The target was a DUF3168 domain-containing protein from an unclassified Arthrobacter.

Target sequence: MSDALVFPSSRAGLFALIDGTVHEGEPVTACYHLQVDSSASLQGPFPLVHIHGRGGTQGFIDRVERRTIDVYAEGEKAERVLQSITAFICGANIDTPAGFFDSITCDGTPEETDYPSDTLNQATATFMITARPIN

Starting antibody Fv, numbered sequentially along each chain: VH: EVQLLESGGGLVQPGGSLRLSCAASGFTISHYSMNWVRQAPGKGLEWVSSISGRSGSTYYADSLKGRFTISRDNSKNTLYLQMNSLRAEDTAVYYCARGSFNNPAIWGQGTLVTVSS VL: QSVLTQPPSASGTPGQRVTISCTGTSSDIGEDSEVSWYQQLPGTAPKLLIYGEDIFISGVPNRFSGSKSGTSASLAISGLRSEDFADYYCGTYNKRLHRTVFGGGTRLEIK

Predicted structure:
């Protein structure tokens, strides 16, 4: 019999909350991995939401995980989509198909970052996800 | 399709000068970092120089600073490397490369520079 | 000039897994750097094979993967095939100094 604590996956939780949802009039596509074509150009469909990052802390009975979300889209849409996602997912007592999370908070304001592309911009934000064990 | 085509290589005497060109197609050169990377015969890859995308800032390997100048002509979508005071150790194939996520990613076929008496 | 350290050669048999190491200083390989890997077939220009751990490049088989720990990075090739015979280079970009550094290269032979 295992004594190890088991926590819900924050990456899977964020994916389940975000993938296919509509922001700024556009359904978004979530991913764990980016795909680039033979010209080293990022493949869509856009808006594309990349969920990655690691880190966090494990307390006595809880875990706080740090995750980064990047949004790729044309023009100012990347930042606006990320702001909409942030408002949509952040909160307390969040139930997802991948598990229950005590809280999701944004660690800073979403911001557009410089991304070398003819057509795309990137926006990025960091989130702290708090969960208790499921066992 | 993204393509890079280097030209301007050839045989030159020590102390001479040469300008390499890299014609870019399929993308806007000023939106990307552009790089020169060289490879001496039988040797590994050596970064030479870069020019930042939108800012246009230039950077050089320490050993080459002052002898080589990277530039671009955005109206011709072309990258250049002006090489002065050439030495035998500059003999190499010179590659033009477009950056992706800050690393050289799309490479041309290279142009051979031979510095010999 | 700074050079990342790679073994000069590596070998394996078809179907096996091989790893190629790339070691640098903390300024070359660290938390803020992404390690790229390049394949150079004889007589050709280098080709980007891997960038970091979570970017997949179209046309590159998923049996190629990269990882990073501390000041070291590794290229792993599973299911070795005869067409994997090539020179492999690692590369990094230093954001503070705005320079790219390459490894010395590893010749991979398939026995």
């Amino acid at each position: 019999m295992s004594d190890a604590l088991v926590f819900p996956s924050s990456r899977a939780g964020l994916f389940a909350l975000i993938d296919g949802t509509v922001h700024e009039g556009e359904p978004v596509t979530a991913c764990y991995h980016l795909q680039v074509d033979s010209s080293a150009s990022l493949q869509g469909p856009f808006p594309l939401v990349h969920i990655h990052g690691r880190g966090g802390t494990q307390g006595f009975i809880d875990r706080v995980e740090r995750r980064t979300i990047d949004v790729y889209a044309e023009g100012e849409k990347a930042e606006r989509v990320l702001q909409s996602i942030t408002a949509f997912i952040c909160g307390a007592n969040i139930d997802t198909p991948a598990g229950f999370f005590d809280s999701i908070t944004c660690d800073g304001t979403p911001e557009e970052t410089d991304y070398p592309s003819d057509t795309l911009n990137q926006a990025t934000a960091t989130f702290m996800i708090t969960a208790r064990p499921i066992n | 399709e993204v393509q890079l085509l280097e030209s301007g290589g050839g045989l030159v005497q020590p102390g001479g000068s040469l300008r390499l060109s890299c014609a870019a197609s399929g993308f806007t050169i000023s939106h990307y970092s552009m790089n020169w990377v060289r490879q001496a015969p039988g040797k590994g890859l050596e970064w030479v120089s870069s020019i930042s995308g939108r800012s246009g800032s230039t950077y050089y390997a320490d050993s080459l600073k002052g002898r080589f100048t990277i530039s671009r002509d955005n109206s011709k979508n072309t990258l250049y490397l002006q090489m002065n005071s050439l030495r035998a150790e500059d003999t190499a194939v010179y590659y033009c490369a477009r950056g992706s996520f800050n690393n050289p990613a799309i490479w041309g076929q290279g142009t051979l520079v031979t510095v010999s008496s | 000039q700074s050079v990342l350290t790679q073994p000069p050669s590596a070998s394996g048999t078809p179907g096996q897994r091989v790893t190629i190491s790339c070691t640098g200083t903390s300024s070359d390989i660290g938390e803020d750097s992404e390690v790229s890997w390049y394949q150079q077939l004889p007589g050709t220009a280098p080709k980007l094979l891997i960038y970091g751990e979570d970017i997949f490049i179209s046309g590159v088989p998923n049996r190629f993967s990269g990882s990073k720990s501390g000041t070291s990075a590794s290229l792993a090739i599973s299911g070795l095939r005869s067409e994997d015979f090539a020179d492999y280079y690692c590369g990094t970009y230093n954001k503070r100094l705005h320079r790219t550094v390459f490894g010395g290269g590893t010749r991979l032979e398939i026995k």

All structures and outcomes described here were predicted by computation, and none was measured in an experiment.

The first trial, VH p.Arg98Met in CDR-H3, was predicted to weaken binding. The arginine had formed a hydrogen bond to the backbone of target Ser39, which a methionine side chain cannot donate. Losing this bond was a plausible cause, although the variant could not be placed reliably on the target. Arginine was retained.

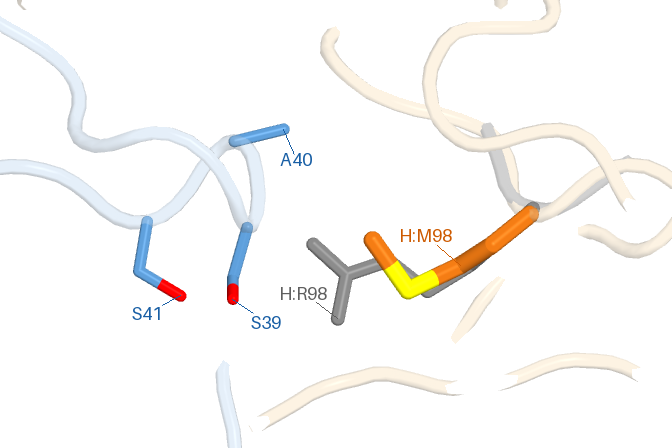
VH p.Arg98Met overlaid on the earlier design's pose near target Ser39, Ala40 and Ser41, with the old side chain gray, the new one orange and target residues blue. In every panel, a dashed line is a polar contact in that particular model; the discussion ignores those that don't recur across predictions.

The second trial, VH p.Thr28Val/VL p.Phe56Glu, scored above the starting design. In CDR-H1, threonine had only grazed target Asp118, whereas valine packed against it and made a hydrogen bond to it through its own backbone. In CDR-L2, glutamate preserved the packing on target His33 and Gln35 and the backbone pairing with Leu34 and Val36, while adding a hydrogen bond to Gln35. Either mutation could have supplied the gain, and both were carried forward.

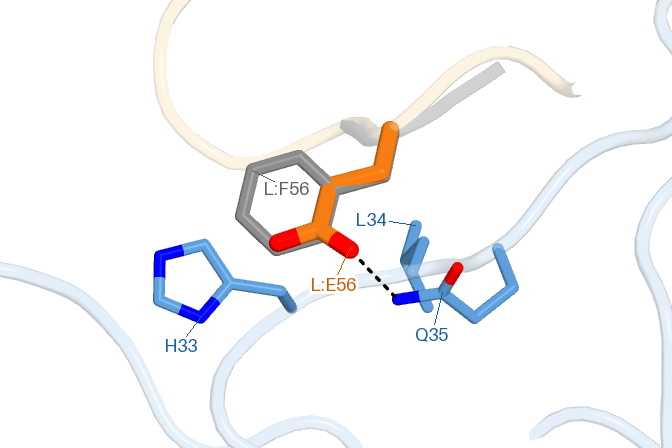
VL p.Phe56Glu beside target His33, Leu34 and Gln35.

Next, VH p.Phe27Tyr in CDR-H1 produced a large predicted loss against the best design so far and was discarded. Phenylalanine had made only marginal contact with target Asp118, and the variant gave no dependable model of the complex. The contacts therefore left the cost of the added hydroxyl unexplained.

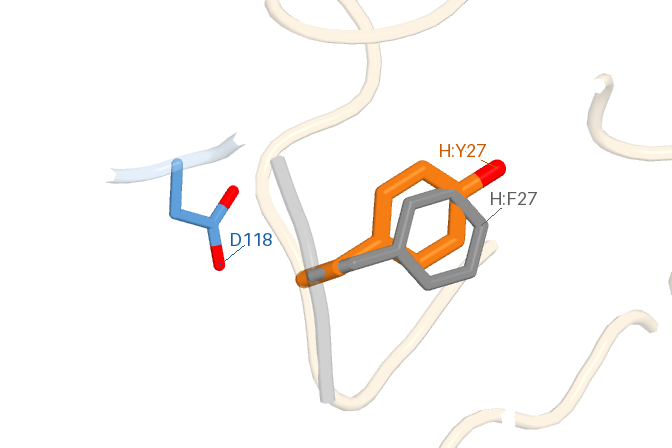
VH p.Phe27Tyr near target Asp118.

The CDR-H3 mutation VH p.Asn102Gly left the score essentially unchanged. Asparagine had lacked a stable contact, while the glycine backbone formed a hydrogen bond to target Asp114, as did that of VH Ser33. VH His31 gained packing and backbone pairing with target Tyr115 but lost its bond to Asp118, and VH Phe101 ceased to pack on Tyr115. These changes apparently offset each other, and asparagine stayed.

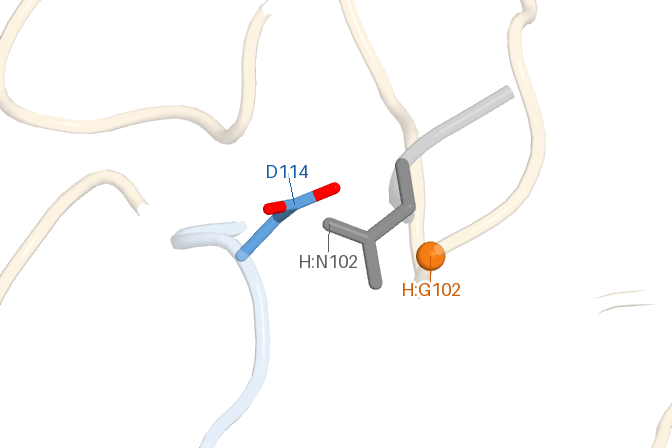
VH p.Asn102Gly near target Asp114.

In the fifth trial, VH p.Tyr32Trp in CDR-H1 scored about level with the best design so far. Both aromatic side chains lay against target Pro116 and Ser117, suggesting that either could cover this loop. Tryptophan added a hydrogen bond to target Asp118, and VH Phe101 reached target Val36, but without clear benefit. Tyrosine was kept.

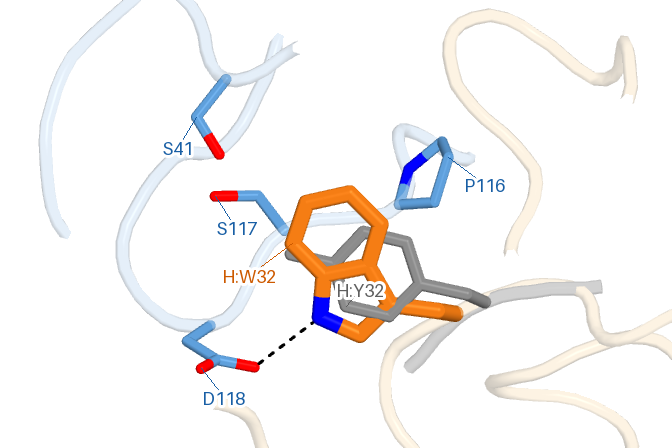
VH p.Tyr32Trp with target Ser41, Pro116, Ser117 and Asp118.

VH p.Ser100Leu, in CDR-H3, was predicted to strengthen binding greatly and was adopted. In the preceding model serine had only brushed target Ala40; leucine lightly touched both Val36 and Ala40. Elsewhere, VH Arg54 gained packing on target Asp114, and VH Arg98 bonded to the backbone of target Ala40. A larger nonpolar side chain probably suited its hydrophobic neighbors, though such light contacts did not fully explain the size of the gain.

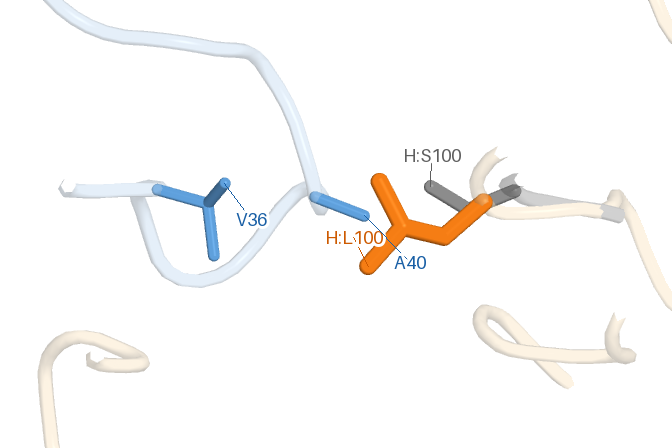
VH p.Ser100Leu beside target Val36 and Ala40.

At the adjacent position, VH p.Phe101Tyr made no appreciable difference to predicted binding. The ring still rested on target Tyr115, and tyrosine added a hydrogen bond to target Tyr72. VH Arg54 traded its packing on target Asp114 for a bond to the Ser117 backbone, and VL Asp54 gained one to target His50. The shared ring seemed to be sufficient, and phenylalanine remained.

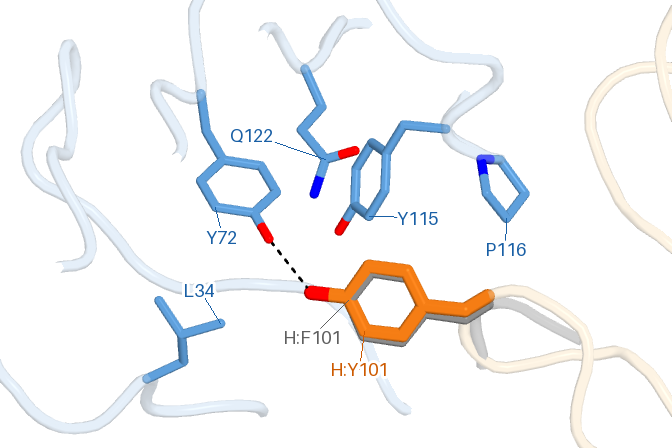
VH p.Phe101Tyr among target Leu34, Tyr72, Tyr115, Pro116 and Gln122.

The eighth trial, VL p.Glu34Arg in CDR-L1, was superior by the score and became the best design so far. Glutamate had made no persistent contact, whereas arginine just reached target His50 and His52. Its greater length or the reversal of charge in an acidic part of the binder may have helped, but these glancing contacts did not establish a cause.

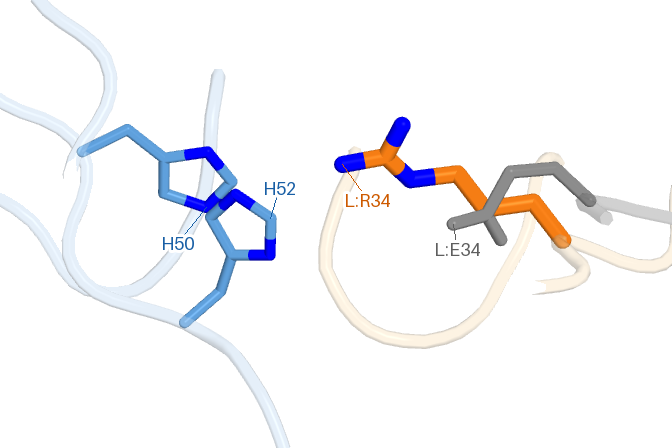
VL p.Glu34Arg near target His50 and His52.

In the same loop, VL p.Asp32Arg was neutral by the score. Aspartate had formed a salt bridge with target Arg54. Arginine formed one with target Glu111 instead, but also approached the positive charge of target Arg66. Exchanging ion pairs in this patch of mixed charge appeared to offer no net advantage, and aspartate was retained.

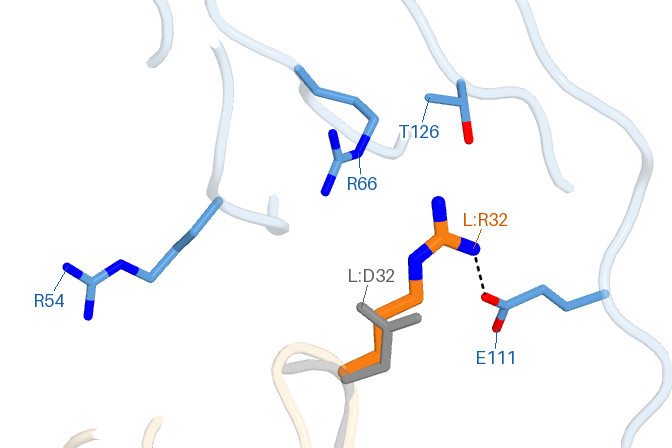
VL p.Asp32Arg with target Arg54, Arg66, Glu111 and Thr126.

VL p.Asp54Met, in CDR-L2, was predicted to diminish binding sharply. Aspartate had packed against target His50 and formed a hydrogen bond with it. Methionine kept the backbone pairing with target Leu34 but gave up His50 and packed on His33. VL Ile57 also lost its packing on target Val36, although VH His31 gained a bond to the backbone of target Asp118. Depriving His50 of its polar partner was a likely cause, and the mutation was dropped.

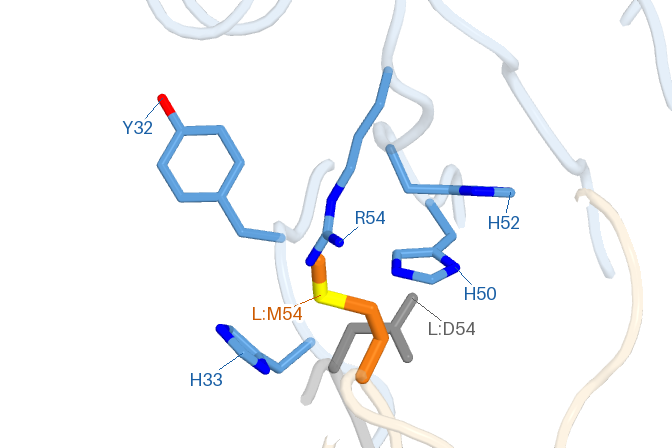
VL p.Asp54Met among target Tyr32, His33, His50, His52 and Arg54.

The eleventh trial, VH p.His31Asn/VL p.Asp54Ile, scored far below the best design so far and was not kept. In CDR-H1, asparagine preserved the contacts with target Ser117 and Asp118 and added backbone pairing with Ser117, while VH Tyr32 lost its bond to the Asp118 backbone. Isoleucine still paired with target Leu34 and packed on His50 and His52, but the hydrogen bond to His50 was gone. Together with the methionine result, this suggested that nonpolar packing could not replace that bond, although the VH mutation may have contributed.

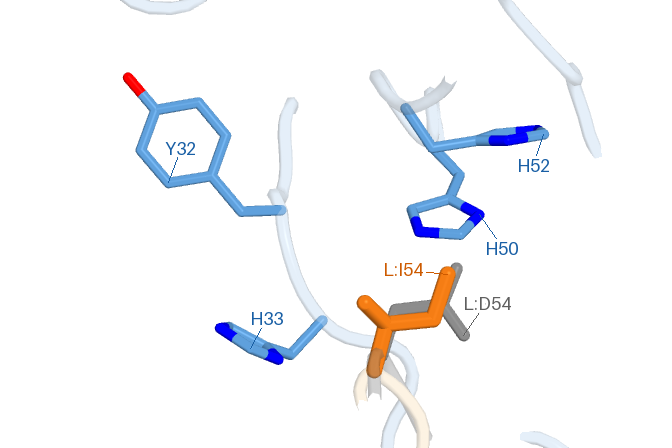
VL p.Asp54Ile among target Tyr32, His33, His50 and His52.

Combining VL p.Asp32Glu/VL p.Ser58His gave neither a clear predicted gain nor a loss. Despite its unchanged charge, the longer glutamate lost the salt bridge to target Arg54. In CDR-L2, histidine maintained the backbone pairing with target Val36 and the packing on Asp37, and added packing on Val36 and a hydrogen bond to Gln35. The effects may have canceled or each been small; neither mutation was carried forward.

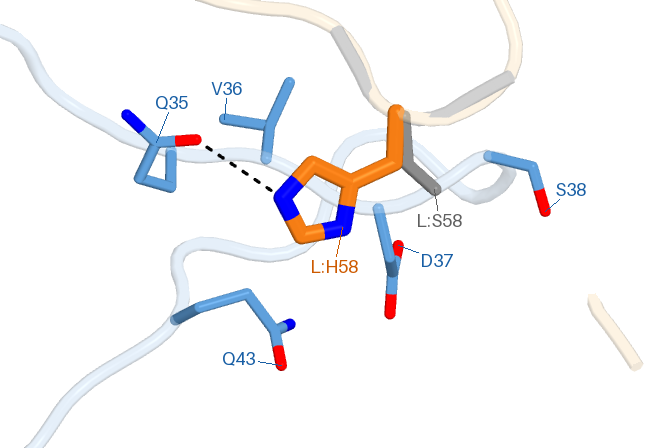
VL p.Ser58His alongside target Gln35, Val36, Asp37, Ser38 and Gln43.

VH p.Phe27Trp/VH p.Ile106Val scored on a par with the best design so far. Tryptophan, like phenylalanine, only skimmed target Asp118. In CDR-H3, the shorter valine still packed on target Ser39 but no longer on Ala40. Contacts along the target loop from Asp114 to Asp118 were also reshuffled, with VH Ser33 and Arg54 gaining packing and VH His31, Tyr32 and Phe101 losing some. The pair was set aside, but its tolerance argued against size alone as the reason for the earlier loss with tyrosine at VH position 27.

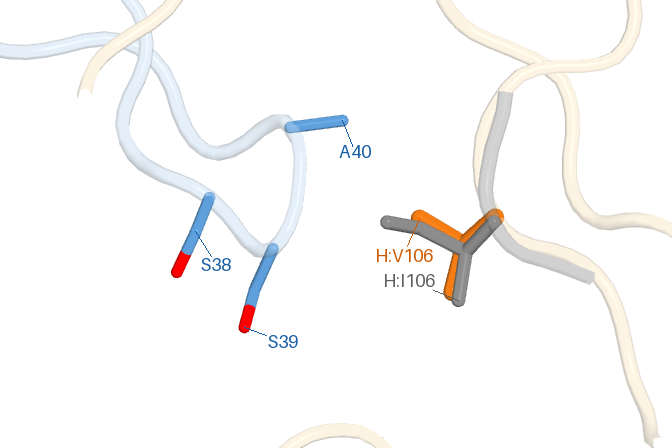
VH p.Ile106Val beside target Ser38, Ser39 and Ala40.

VL p.Ile55Met, in CDR-L2, was inferior by the score, so isoleucine stayed. Both residues packed against target Leu34 and Val36, but in the variant VH His31 lost packing on target Ser117, and VH Tyr32 on target Pro116 and Asp118. The β-branched isoleucine may have supported the extended backbone and the overall orientation better than flexible methionine did.

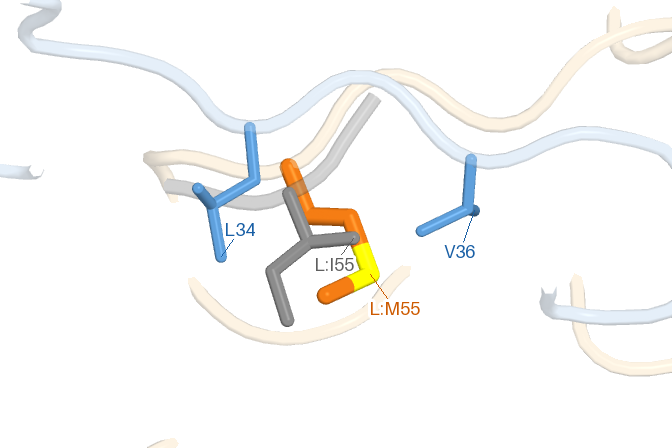
VL p.Ile55Met beside target Leu34 and Val36.

The best design overall emerged from the eighth trial and carried VH p.Thr28Val/VH p.Ser100Leu/VL p.Glu34Arg/VL p.Phe56Glu. It scored far above the starting design, and its interface was predicted with confidence.

Final sequences: VH: EVQLLESGGGLVQPGGSLRLSCAASGFVISHYSMNWVRQAPGKGLEWVSSISGRSGSTYYADSLKGRFTISRDNSKNTLYLQMNSLRAEDTAVYYCARGLFNNPAIWGQGTLVTVSS VL: QSVLTQPPSASGTPGQRVTISCTGTSSDIGEDSRVSWYQQLPGTAPKLLIYGEDIEISGVPNRFSGSKSGTSASLAISGLRSEDFADYYCGTYNKRLHRTVFGGGTRLEIK

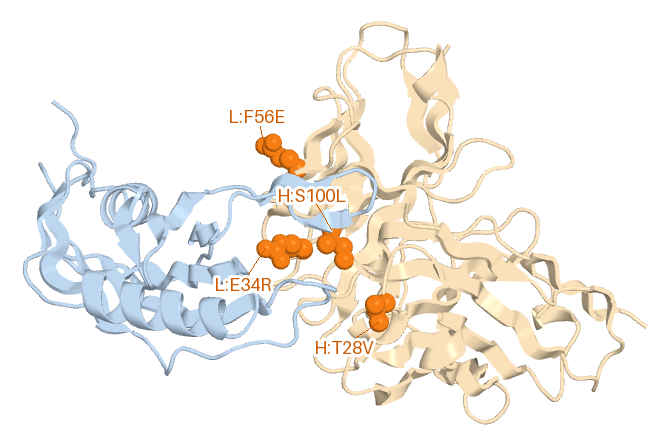
The whole final complex, with the target pale blue, the binder pale orange and the side chains that differ from the start as orange spheres.

Taken together, the predictions favored a binder whose CDR-L2 backbone, at VL positions 54, 56 and 58, paired with the target strand at Leu34 and Val36. Along that segment they favored aspartate at VL 54 to bond with target His50, and branched, hydrophobic isoleucine at VL 55. Nearby, arginine was preferred to glutamate at VL 34. In CDR-H3, they favored arginine at VH 98 to bond with the backbone of target Ser39, nonpolar leucine at VH 100, which packed on target Val36 in the final model, and either phenylalanine or tyrosine at VH 101 against target Tyr115. VH His31 and an aromatic residue at VH 32 covered the target loop from Pro116 to Asp118, while VH Val28 and VL Glu56 were supported only as a pair.

The predictions disfavored nonpolar replacements for VL Asp54, methionine at VH 98 or VL 55, and tyrosine at VH 27. Extra hydrogen bonds repeatedly left the score unchanged, so a new contact alone was a poor reason to expect stronger binding.